# Two helices on an EndoU domain: a binder, one mutation at a time

The target is an EndoU domain-containing protein from Pseudomonas. The binder is a 64-residue minibinder.

Target sequence: MMNKVIAIHAARVALAGLALASGLTFAASGAVCPWGDSATVPVVNQKHVFCGEINKKGKAVGFHSRPGGTLPATVQVTDDTVIAPTTSTGIYEMTKFDILDGNQGPASKTRSTMFPDSCSHDQVLAAIVNAASGSTTDTGKFTGSSGSGCTVGGKAFAIEGWLLDGKVNTAYPSAIKP

Starting binder sequence: NKEEESVRIVDIIDFLEFIYIALRDLLHEVERGGGSRRAYYIIEILLQIVFELIEKYEFKLDRL

Predicted structure:
């Protein structure tokens, strides 16, 4: 009898101490993407494209555009990161970079094919919408043209992506070199 | 079931990411050694194929 009452009181004190320590842990980090879903038709997951995400299995996904060459707060380069130099195409590759997603991360992303840095946020969004607009399904892979708003050497380029329930979940240039 | 499918898909992605890194390292060795343009071009095609497979399986995982 007595030992069980003492153990219950000790457990309540220990739980209170853990709650205080946990609160400090939550205050330690946060990388916030400033973009939510687009207002376009189809809707585009702008967080995925412009910030990257950490999915529910803990994997870094996305990040395909950094307009003007500016890294968002959600993306960190490390000593292992390679940013391929832009070629005459303007499309390039980033490898081995970290994504932060709120309190999640860092998580390493193996590779992203990047839209040209010369394409603004709105130009990249319009290019993705143009490429996705020809799709006949609401779920699955699409391919299409970037259109006129985002070009490489004055030419539209191929965009590949994936629709999920009518929303563009991800989109990226389909090849680095023509 | 969905949980078993999810674990299988994660394992596939992990293998594909390993293959991607290995192929990229091979590409860099071909570049450093002055390797043939044909070898370089073939490895680039393989890298693109592996990248597309990773994106496909990431999408399958998100769908679950």
């Amino acid at each position: 009898m007595m030992n069980k009452v003492i153990a219950i009181h000790a457990a309540r004190v220990a739980l209170a101490g853990l709650a205080l320590a946990s609160g400090l842990t939550f205050a330690a980090s946060g990388a916030v993407c400033p973009w939510g879903d687009s207002a376009t038709v189809p809707v585009v997951n702008q967080k995925h494209v412009f910030c990257g995400e950490i999915n529910k299995k803990g994997k870094a996904v996305g990040f395909h555009s950094r307009p003007g060459g500016t890294l968002p707060a959600t993306v960190q380069v490390t000593d292992d990161t390679v940013i391929a130099p832009t070629t005459s195409t303007g499309i390039y590759e980033m490898t081995k970079f970290d994504i932060l997603d709120g309190n999640q991360g860092p998580a390493s992303k193996t590779r992203s094919t990047m839209f040209p840095d010369s394409c603004s946020h709105d130009q990249v969004l319009a290019a993705i919408v143009n490429a996705a607009s020809g799709s006949t399904t609401d779920t699955g892979k699409f391919t299409g043209s970037s259109g006129s708003g985002c070009t490489v050497g004055g030419k539209a380029f191929a965009i590949e992506g994936w629709l999920l329930d009518g929303k563009v979940n991800t989109a990226y240039p389909s090849a680095i070199k023509p | 079931n969905k949980e078993e499918e999810s674990v299988r898909i994660v394992d596939i992605i992990d293998f594909l990411e390993f293959i991607y890194i290995a192929l990229r390292d091979l590409l860099h060795e071909v570049e450093r050694g002055g390797g043939s343009r044909r070898a370089y071009y073939i490895i680039e095609i393989l890298l693109q194929i592996v990248f597309e497979l990773i994106e496909k399986y990431e999408f399958k995982l998100d769908r679950l």

Structures and binding effects alike are computed, read from how a structure prediction model judges each interface; nothing here is measured.

## The site

EndoU domains are best known as RNA-cutting enzymes. The patch used here is mostly strands, with a few loop residues at its edges. It is rich in positive charge, with Lys57, Lys59, Lys96, Lys109 and Arg111, but it also holds two acids, Glu93 and Glu160, and a greasy area around Trp162, Leu163, Leu164 and Tyr172.

The starting binder lays two helices across it. On helix 1, Asp14 and Glu17 are modelled in salt bridges with target Lys59, Ser6 hydrogen-bonds to Lys57, and Tyr20 reaches Glu93 and Arg111. On helix 2, Phe59 sits among Gly140, Trp162, Leu163 and Leu164, while Phe51 lies against Arg111, Thr113 and Tyr172.

Each round changes one or two binder residues in the running best, which is replaced only when a variant is predicted to bind better.

## Phe59 to Ala

Would the Phe59 to Ala variant outcompete the running best for the target?

Prediction: No, plausibly it would lose, and by a wide margin. In the starting design, Phe59 on helix 2 fills the greasy area formed by target Gly140, Trp162, Leu163 and Leu164. With Ala there, the model no longer places the binder with confidence. The likely reason is size: Ala is too small to replace the apolar contact of a phenyl ring. The starting design stays the running best.

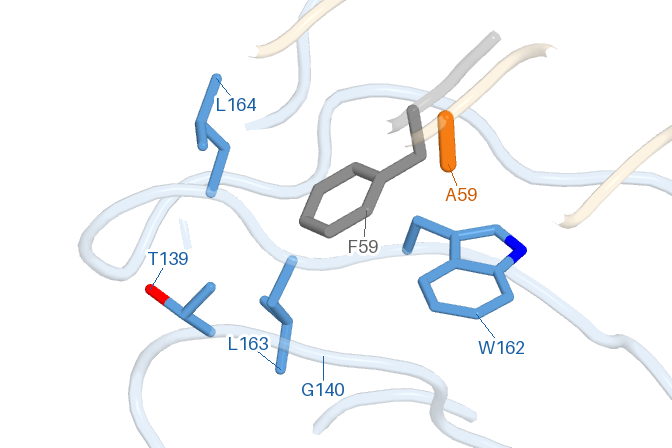
Phe59 to Ala, with the old side chain in gray, the new one in orange and target residues Thr139, Gly140, Trp162, Leu163 and Leu164 in blue. Throughout, dashed lines are the polar contacts of just the one model drawn; the text follows the consensus of the predictions, so the two can differ.

## Glu44 to Arg

True or false: Glu44 to Arg makes the binder a weaker binder of the target.

Prediction: False, it becomes a stronger binder, by a plain step. Glu44, on helix 2, has no lasting contact with the target. Arg44 forms a salt bridge with target Glu93, and Phe51 gains contact with His64. The gain probably comes from charge, since a basic side chain suits an acidic neighbor where an acidic one does not. Arg44 is carried forward.

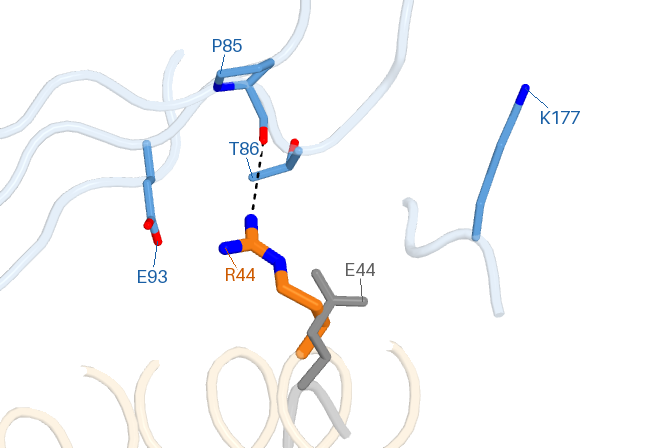
Glu44 to Arg, shown with target residues Pro85, Thr86, Glu93 and Lys177.

## Ser6 to Lys

Would Ser6 to Lys strengthen how the binder grips the target?

Prediction: No, it weakens the grip severely. Ser6, on helix 1, hydrogen-bonds to target Lys57. Lys6 still lies against Lys57 but loses that bond, and probably suffers from setting one positive charge beside another. Other contacts go too: the salt bridges from Asp14 to Lys59 and from Arg24 to Glu93, and Glu58's contact with Val61. Ser6 stays in the running best.

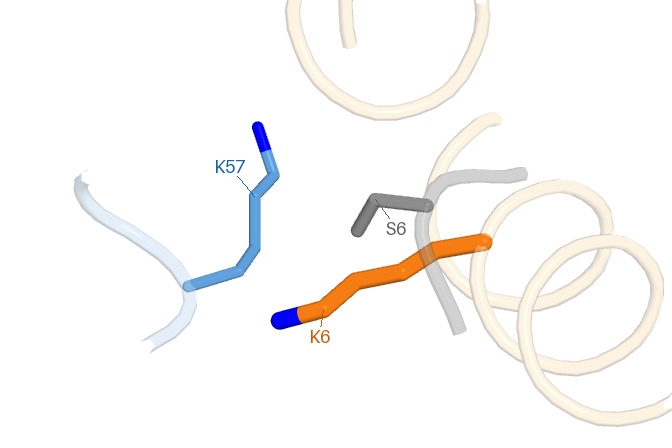
Ser6 to Lys, beside target Lys57.

## Arg44 to Asn

Would the Arg44 to Asn variant outcompete the running best for the target?

Prediction: No, plausibly it would lose heavily. This round revisits the position on helix 2 where Arg44 pairs with target Glu93. Asn44 drops the salt bridge and only grazes Ile176, Lys177 and Pro178. Gln48 also loses its hydrogen bond to Arg111, and Phe51 its contacts with His64 and Thr113. Asn is polar but uncharged, so it probably cannot replace the attraction to Glu93. Arg44 remains.

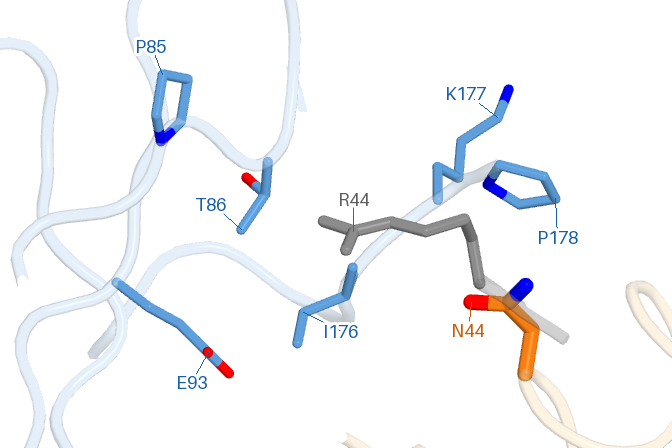
Arg44 to Asn, with target residues Pro85, Thr86, Glu93, Ile176, Lys177 and Pro178.

## Glu58 to Ile

True or false: Glu58 to Ile makes the binder a weaker binder of the target.

Prediction: True, it becomes much weaker. Glu58, on helix 2, rests against target Val61. An apolar Ile might look like a better partner for a valine, yet the model loses confidence in where the binder sits. The contacts do not explain why. Glu58 stays in the running best.

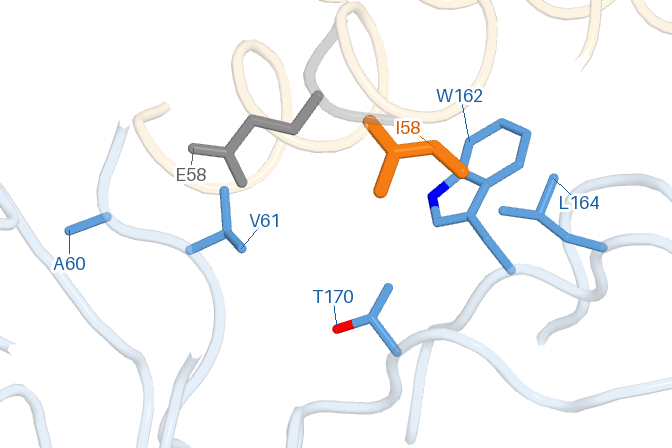
Glu58 to Ile, with target residues Ala60, Val61, Trp162, Leu164 and Thr170.

## Glu52 to Asp

Would Glu52 to Asp strengthen how the binder grips the target?

Prediction: No, it weakens the grip by a large amount. Glu52, on helix 2, lies against target Glu160 despite their like charges. Asp52 keeps the unfavorable charge pairing but loses the packing, probably because its side chain is shorter. Contacts elsewhere also disappear: Tyr20 with Thr110, Gln48 with Arg111 and Phe51 with His64. Glu52 is kept.

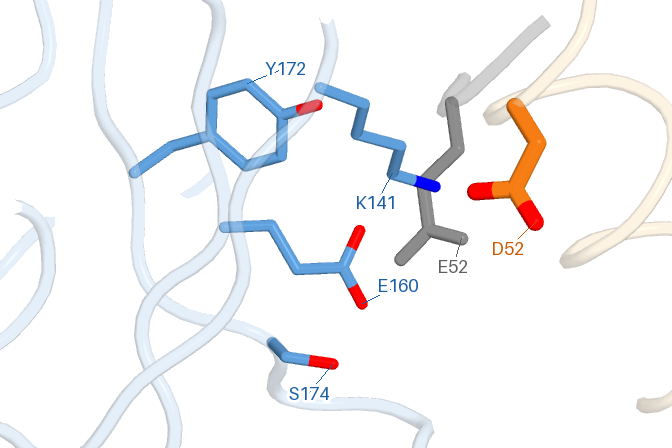
Glu52 to Asp, with target residues Lys141, Glu160, Tyr172 and Ser174.

## Asp62 to Ala

Would the Asp62 to Ala variant outcompete the running best for the target?

Prediction: Yes, plausibly it would, by a plain margin. Asp62, near the end of helix 2, hydrogen-bonds to target Asn169. Ala62 gives that bond up and merely brushes Leu164, while neighboring Arg63 now rests against Thr139. That new contact may offset the lost bond, but the contacts do not fully account for the improvement. Ala62 joins Arg44 in the running best.

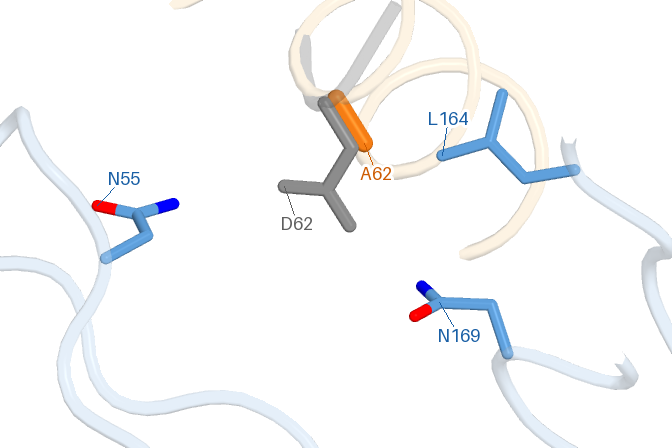
Asp62 to Ala, with target residues Asn55, Leu164 and Asn169.

## Val10 to Gly with Gln48 to Met

True or false: Val10 to Gly together with Gln48 to Met makes the binder a weaker binder of the target.

Prediction: True, it becomes far weaker. On helix 1, Val10 lies against target Lys57, whereas Gly10 only skims Lys59. On helix 2, Met48 keeps Gln48's contact with Ala175 and adds Ile176. Glu52 also gains a salt bridge with Lys141, and Arg63 a contact with Leu164, but Ser6 loses its hydrogen bond to Lys57, Ile21 its contact with Lys96 and Phe51 its contact with Thr113. Gly's missing side chain may be part of the cost, though the pair cannot be separated. Neither mutation is kept.

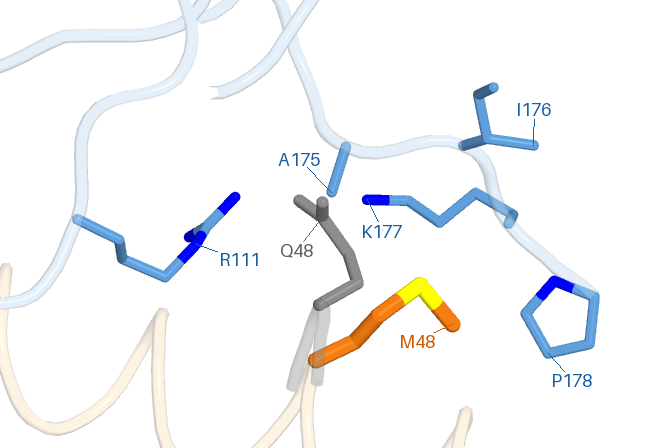
Gln48 to Met, with target residues Arg111, Ala175, Ile176, Lys177 and Pro178.

## Glu17 to Tyr with Glu58 to Arg

Would Glu17 to Tyr together with Glu58 to Arg strengthen how the binder grips the target?

Prediction: No, it weakens the grip drastically. In the running best, Glu17 on helix 1 holds a salt bridge with target Lys59 and touches Thr110, while Glu58 on helix 2 rests against Val61. The variant is modelled in a different place on the target. There Tyr17 meets Ala84, Pro85, Thr86, Thr87, Tyr92 and Ile176 and hydrogen-bonds to the backbone of Glu93, while Arg58 hydrogen-bonds to Thr86 and to the backbone of Thr87. Losing the acid that pairs with Lys59 may help to unseat the original arrangement, but the two changes came together. Both are dropped.

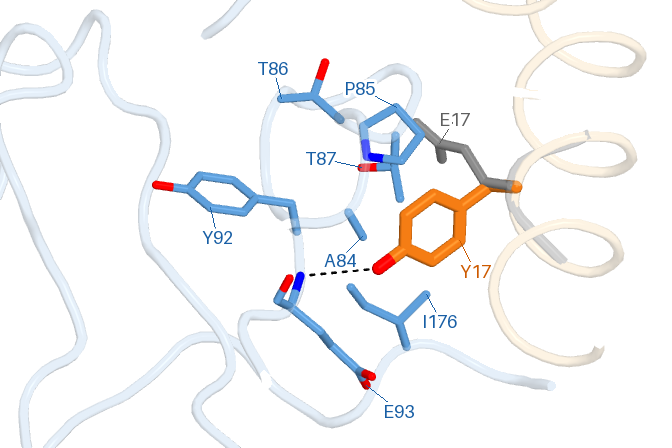
Glu17 to Tyr, with the old binder laid onto the new placement and target residues Ala84, Pro85, Thr86, Thr87, Tyr92, Glu93 and Ile176.

## Glu58 to Phe with Phe59 to Leu

Would the variant with Glu58 to Phe and Phe59 to Leu outcompete the running best for the target?

Prediction: No, plausibly it would lose by a wide margin. Glu58 touches target Val61, and Phe59 sits among Thr139, Gly140, Trp162, Leu163 and Leu164. With both replaced, the model has no confident placement for the binder. Leu is apolar but lacks an aromatic ring, which may matter beside Trp162; this pair cannot show which change does the harm. Glu58 and Phe59 both stay.

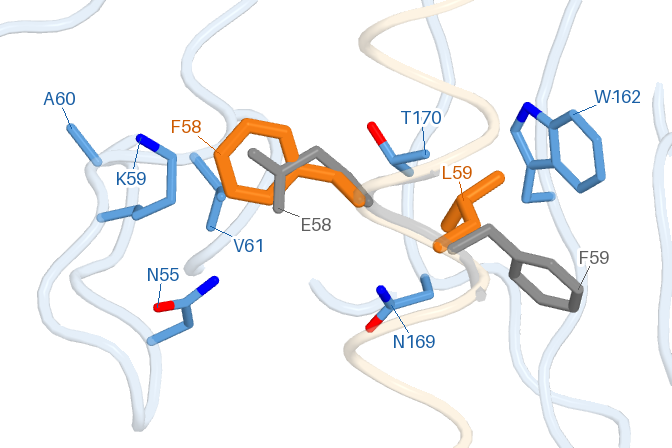
Glu58 to Phe and Phe59 to Leu, with the variant laid onto the earlier design's placement and target residues Asn55, Lys59, Ala60, Val61, Trp162, Asn169 and Thr170.

## Glu55 to Lys

True or false: Glu55 to Lys makes the binder a weaker binder of the target.

Prediction: True, it becomes much weaker. Glu55, on helix 2, lies against target Tyr172. Lys55 keeps that contact but brings a positive charge close to Lys109, and this repulsion is the likely problem. Glu52 gains a salt bridge with Lys141, while Gln48 loses Ala175, Phe51 loses Thr113 and Lys56 loses Trp162. Glu55 stays in the running best.

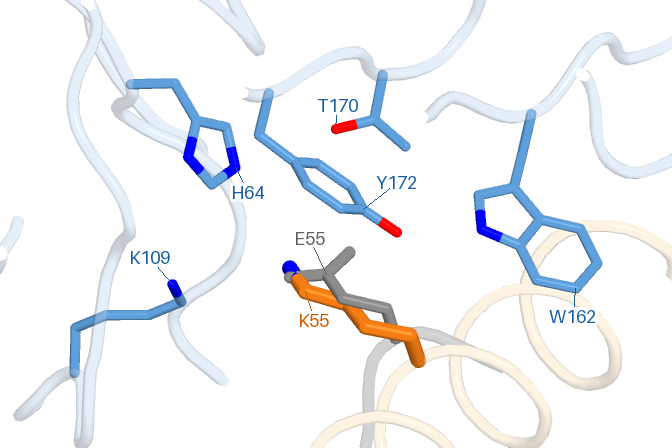
Glu55 to Lys, with target residues His64, Lys109, Trp162, Thr170 and Tyr172.

## Glu55 to Arg

Would Glu55 to Arg strengthen how the binder grips the target?

Prediction: No, it weakens the grip by a large amount. The same Glu55 that rests against target Tyr172 is replaced by the other long basic residue, and this time the model cannot place the binder confidently at all. A positive charge in a neighborhood that already holds Lys109 and Arg111 is the probable cause. Glu55 is retained.

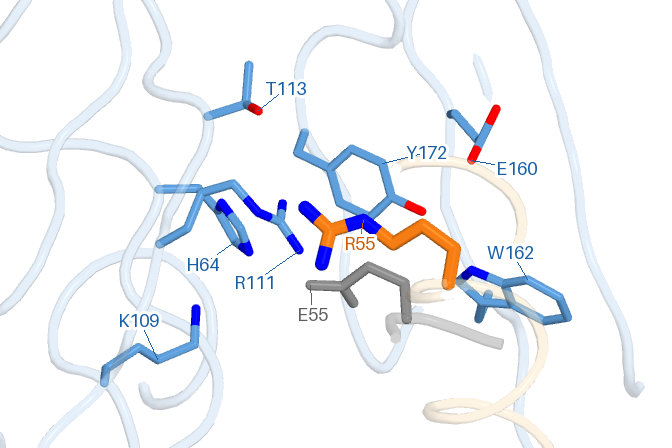
Glu55 to Arg, with target residues His64, Lys109, Arg111, Thr113, Glu160, Trp162 and Tyr172.

## Gly33 to Arg

Would the Gly33 to Arg variant outcompete the running best for the target?

Prediction: Plausibly not; they look evenly matched. Gly33 sits at the far end of helix 1, away from the target, and neither Gly nor Arg makes a lasting contact there. With nothing to touch, the new side chain has little apparent means of helping or hurting. The running best keeps Gly33.

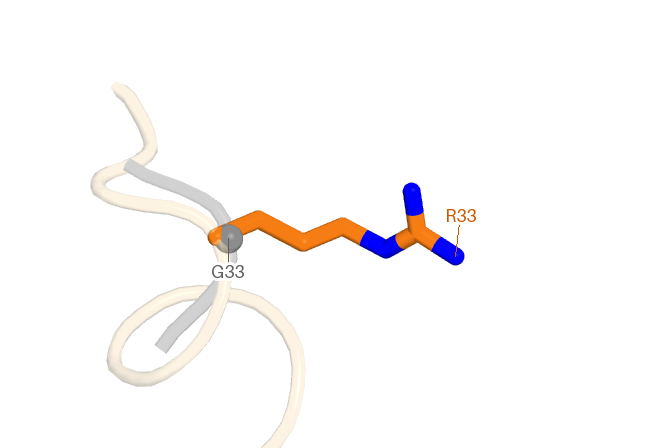
Gly33 to Arg, with no target residue close enough to be drawn.

## Glu55 to Gln

True or false: Glu55 to Gln makes the binder a weaker binder of the target.

Prediction: True, it becomes far weaker. Gln55 is nearly the same size as Glu55 and still lies against target Tyr172, so the lost negative charge is the likeliest culprit. Ser6 gains a contact with Lys57, Glu17 a hydrogen bond to Thr110 and Glu52 a salt bridge with Lys141. Against that, Tyr20 loses Thr110, Ile21 loses Lys96 and Gln48 loses Ala175. Glu55 holds its place.

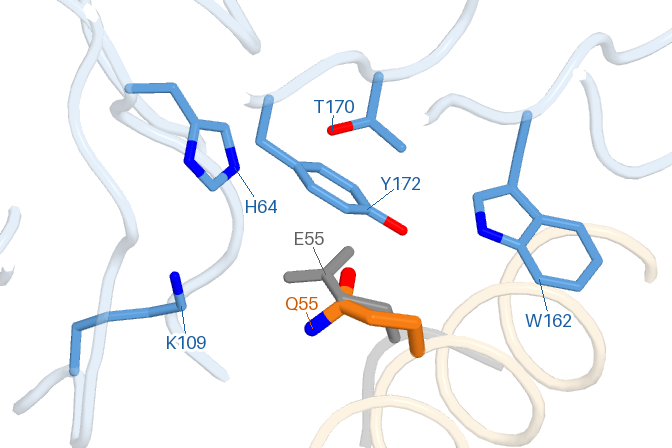
Glu55 to Gln, with target residues His64, Lys109, Trp162, Thr170 and Tyr172.

## Ser6 to Asn

Would Ser6 to Asn strengthen how the binder grips the target?

Prediction: No, it weakens the grip, plainly though not drastically. Asn6 still lies against target Lys57 but lacks the hydrogen bond that Ser6 makes, and Ile21 loses its contact with Lys96. The missing bond probably accounts for some of the loss; unlike Lys, Asn adds no like charge, which fits the milder penalty. Ser6 stays.

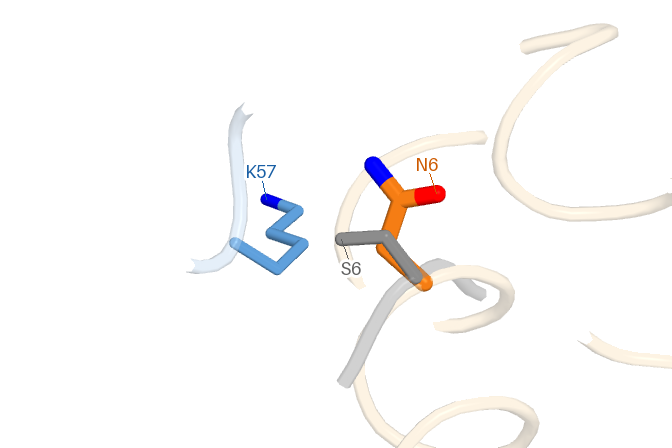
Ser6 to Asn, beside target Lys57.

## Lys56 to Glu with Phe59 to Leu

Would the variant with Lys56 to Glu and Phe59 to Leu outcompete the running best for the target?

Prediction: No, plausibly it would lose heavily. Both residues are on helix 2 and both touch target Trp162: Lys56 lies against it, and Phe59 meets it along with Thr139, Gly140, Leu163 and Leu164. After the double change the model cannot settle the binder with confidence. Weaker apolar contact around Trp162 is a plausible reason, but the share of each mutation is unknown. Lys56 and Phe59 remain.

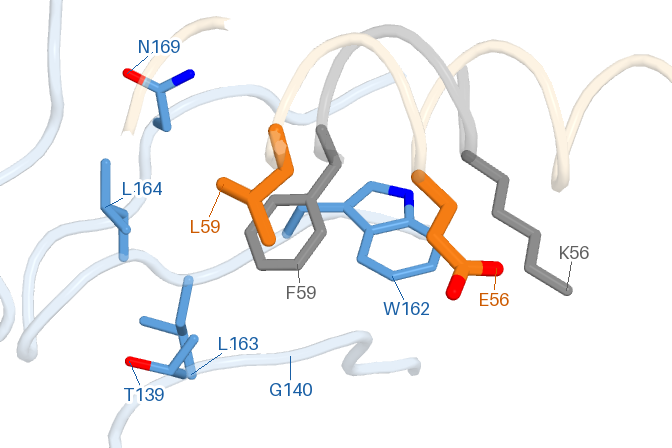
Lys56 to Glu and Phe59 to Leu, with target residues Thr139, Gly140, Trp162, Leu163, Leu164 and Asn169.

## Arg24 to Phe with Arg44 to Lys

True or false: Arg24 to Phe together with Arg44 to Lys makes the binder a weaker binder of the target.

Prediction: False, it becomes a much stronger binder. On helix 1, Arg24 holds a salt bridge with target Glu93; Phe24 gives it up and settles against Val82 and Thr95. On helix 2, Arg44 now rests against Thr86, and Lys44 only lightly touches Glu93. Asp25 gains a salt bridge with Lys96, while Tyr20 loses its hydrogen bond to Glu93. Phe24's apolar contact with Val82 may contribute, but nothing isolates either mutation. Phe24 and Lys44 both enter the running best, alongside Ala62.

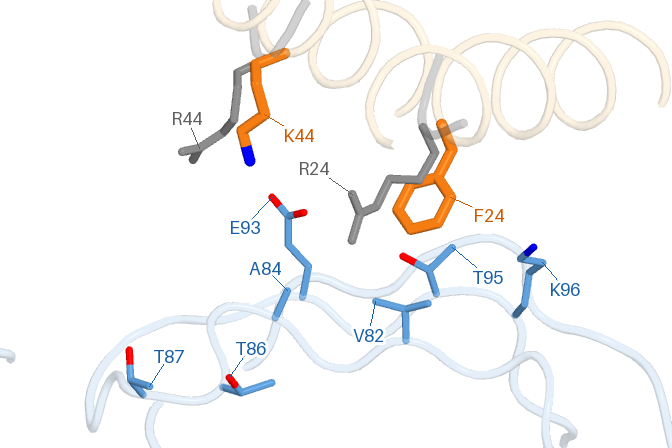
Arg24 to Phe and Arg44 to Lys, with target residues Val82, Ala84, Thr86, Thr87, Glu93, Thr95 and Lys96.

## Phe51 to Met

Would Phe51 to Met strengthen how the binder grips the target?

Prediction: No, it weakens the grip severely. Phe51, on helix 2, touches target Arg111 and Tyr172. Met51 keeps Arg111 but loses Tyr172, perhaps because it lacks the aromatic ring. Glu55 gains a salt bridge with Arg111, yet Tyr20 and Gln48 both lose their hydrogen bonds to that residue. Phe51 stays in the running best.

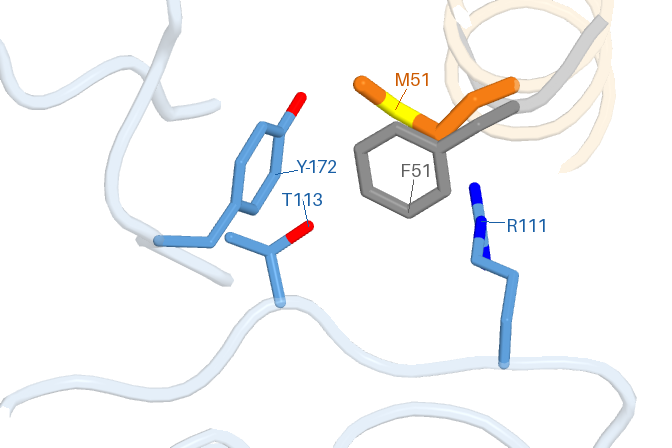
Phe51 to Met, with target residues Arg111, Thr113 and Tyr172.

## The final design

The overall best is the binder with Phe24, Lys44 and Ala62, predicted to bind far better than the start.

Final binder sequence: NKEEESVRIVDIIDFLEFIYIALFDLLHEVERGGGSRRAYYIIKILLQIVFELIEKYEFKLARL

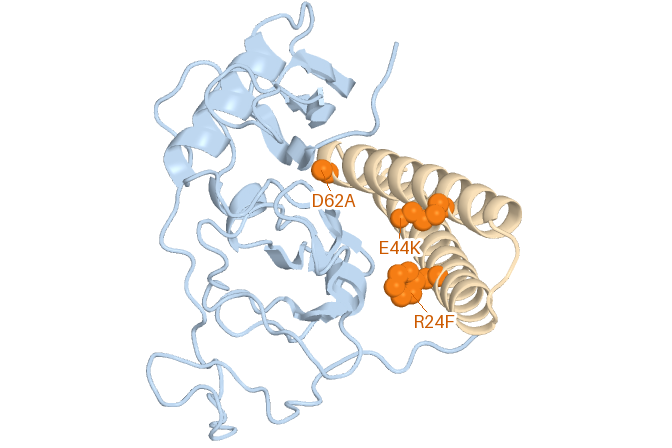
The whole final complex, with the target in pale blue, the binder in pale orange and the side chains that differ from the start as orange spheres.

## What this target wants from a binder

The predictions favor an aromatic anchor at binder position 59, against target Trp162 and its apolar neighbors. Ala alone fails there; Leu fails too, but only in company with other changes. Position 51 also favors Phe, which reaches Tyr172 where Met does not.

Charge should answer charge. Acids at binder positions 14 and 17 face Lys59, although position 17 was changed only as part of a pair. Position 55 favors Glu: Gln, Lys and Arg are all predicted to be far worse. Position 52 favors Glu over the shorter Asp, even beside the acidic Glu160. Position 44, near Glu93, favors a basic residue over Glu or Asn, though Lys was tested only together with Phe24.

Small details count as well. Position 6 favors Ser, whose hydrogen bond to Lys57 is lost with either Asn or Lys. Position 58 favors Glu, for reasons the contacts leave open. Position 24 appears to welcome Phe against Val82 and Thr95, with the same doubt about its partner. Position 62 does better as Ala than as Asp, a reminder that a visible hydrogen bond is not always worth keeping.

What to avoid, on these predictions, is extra positive charge near Lys57 or Lys109, and trimming the aromatic residues of helix 2. Changes far from the target, as at position 33, seem to matter little.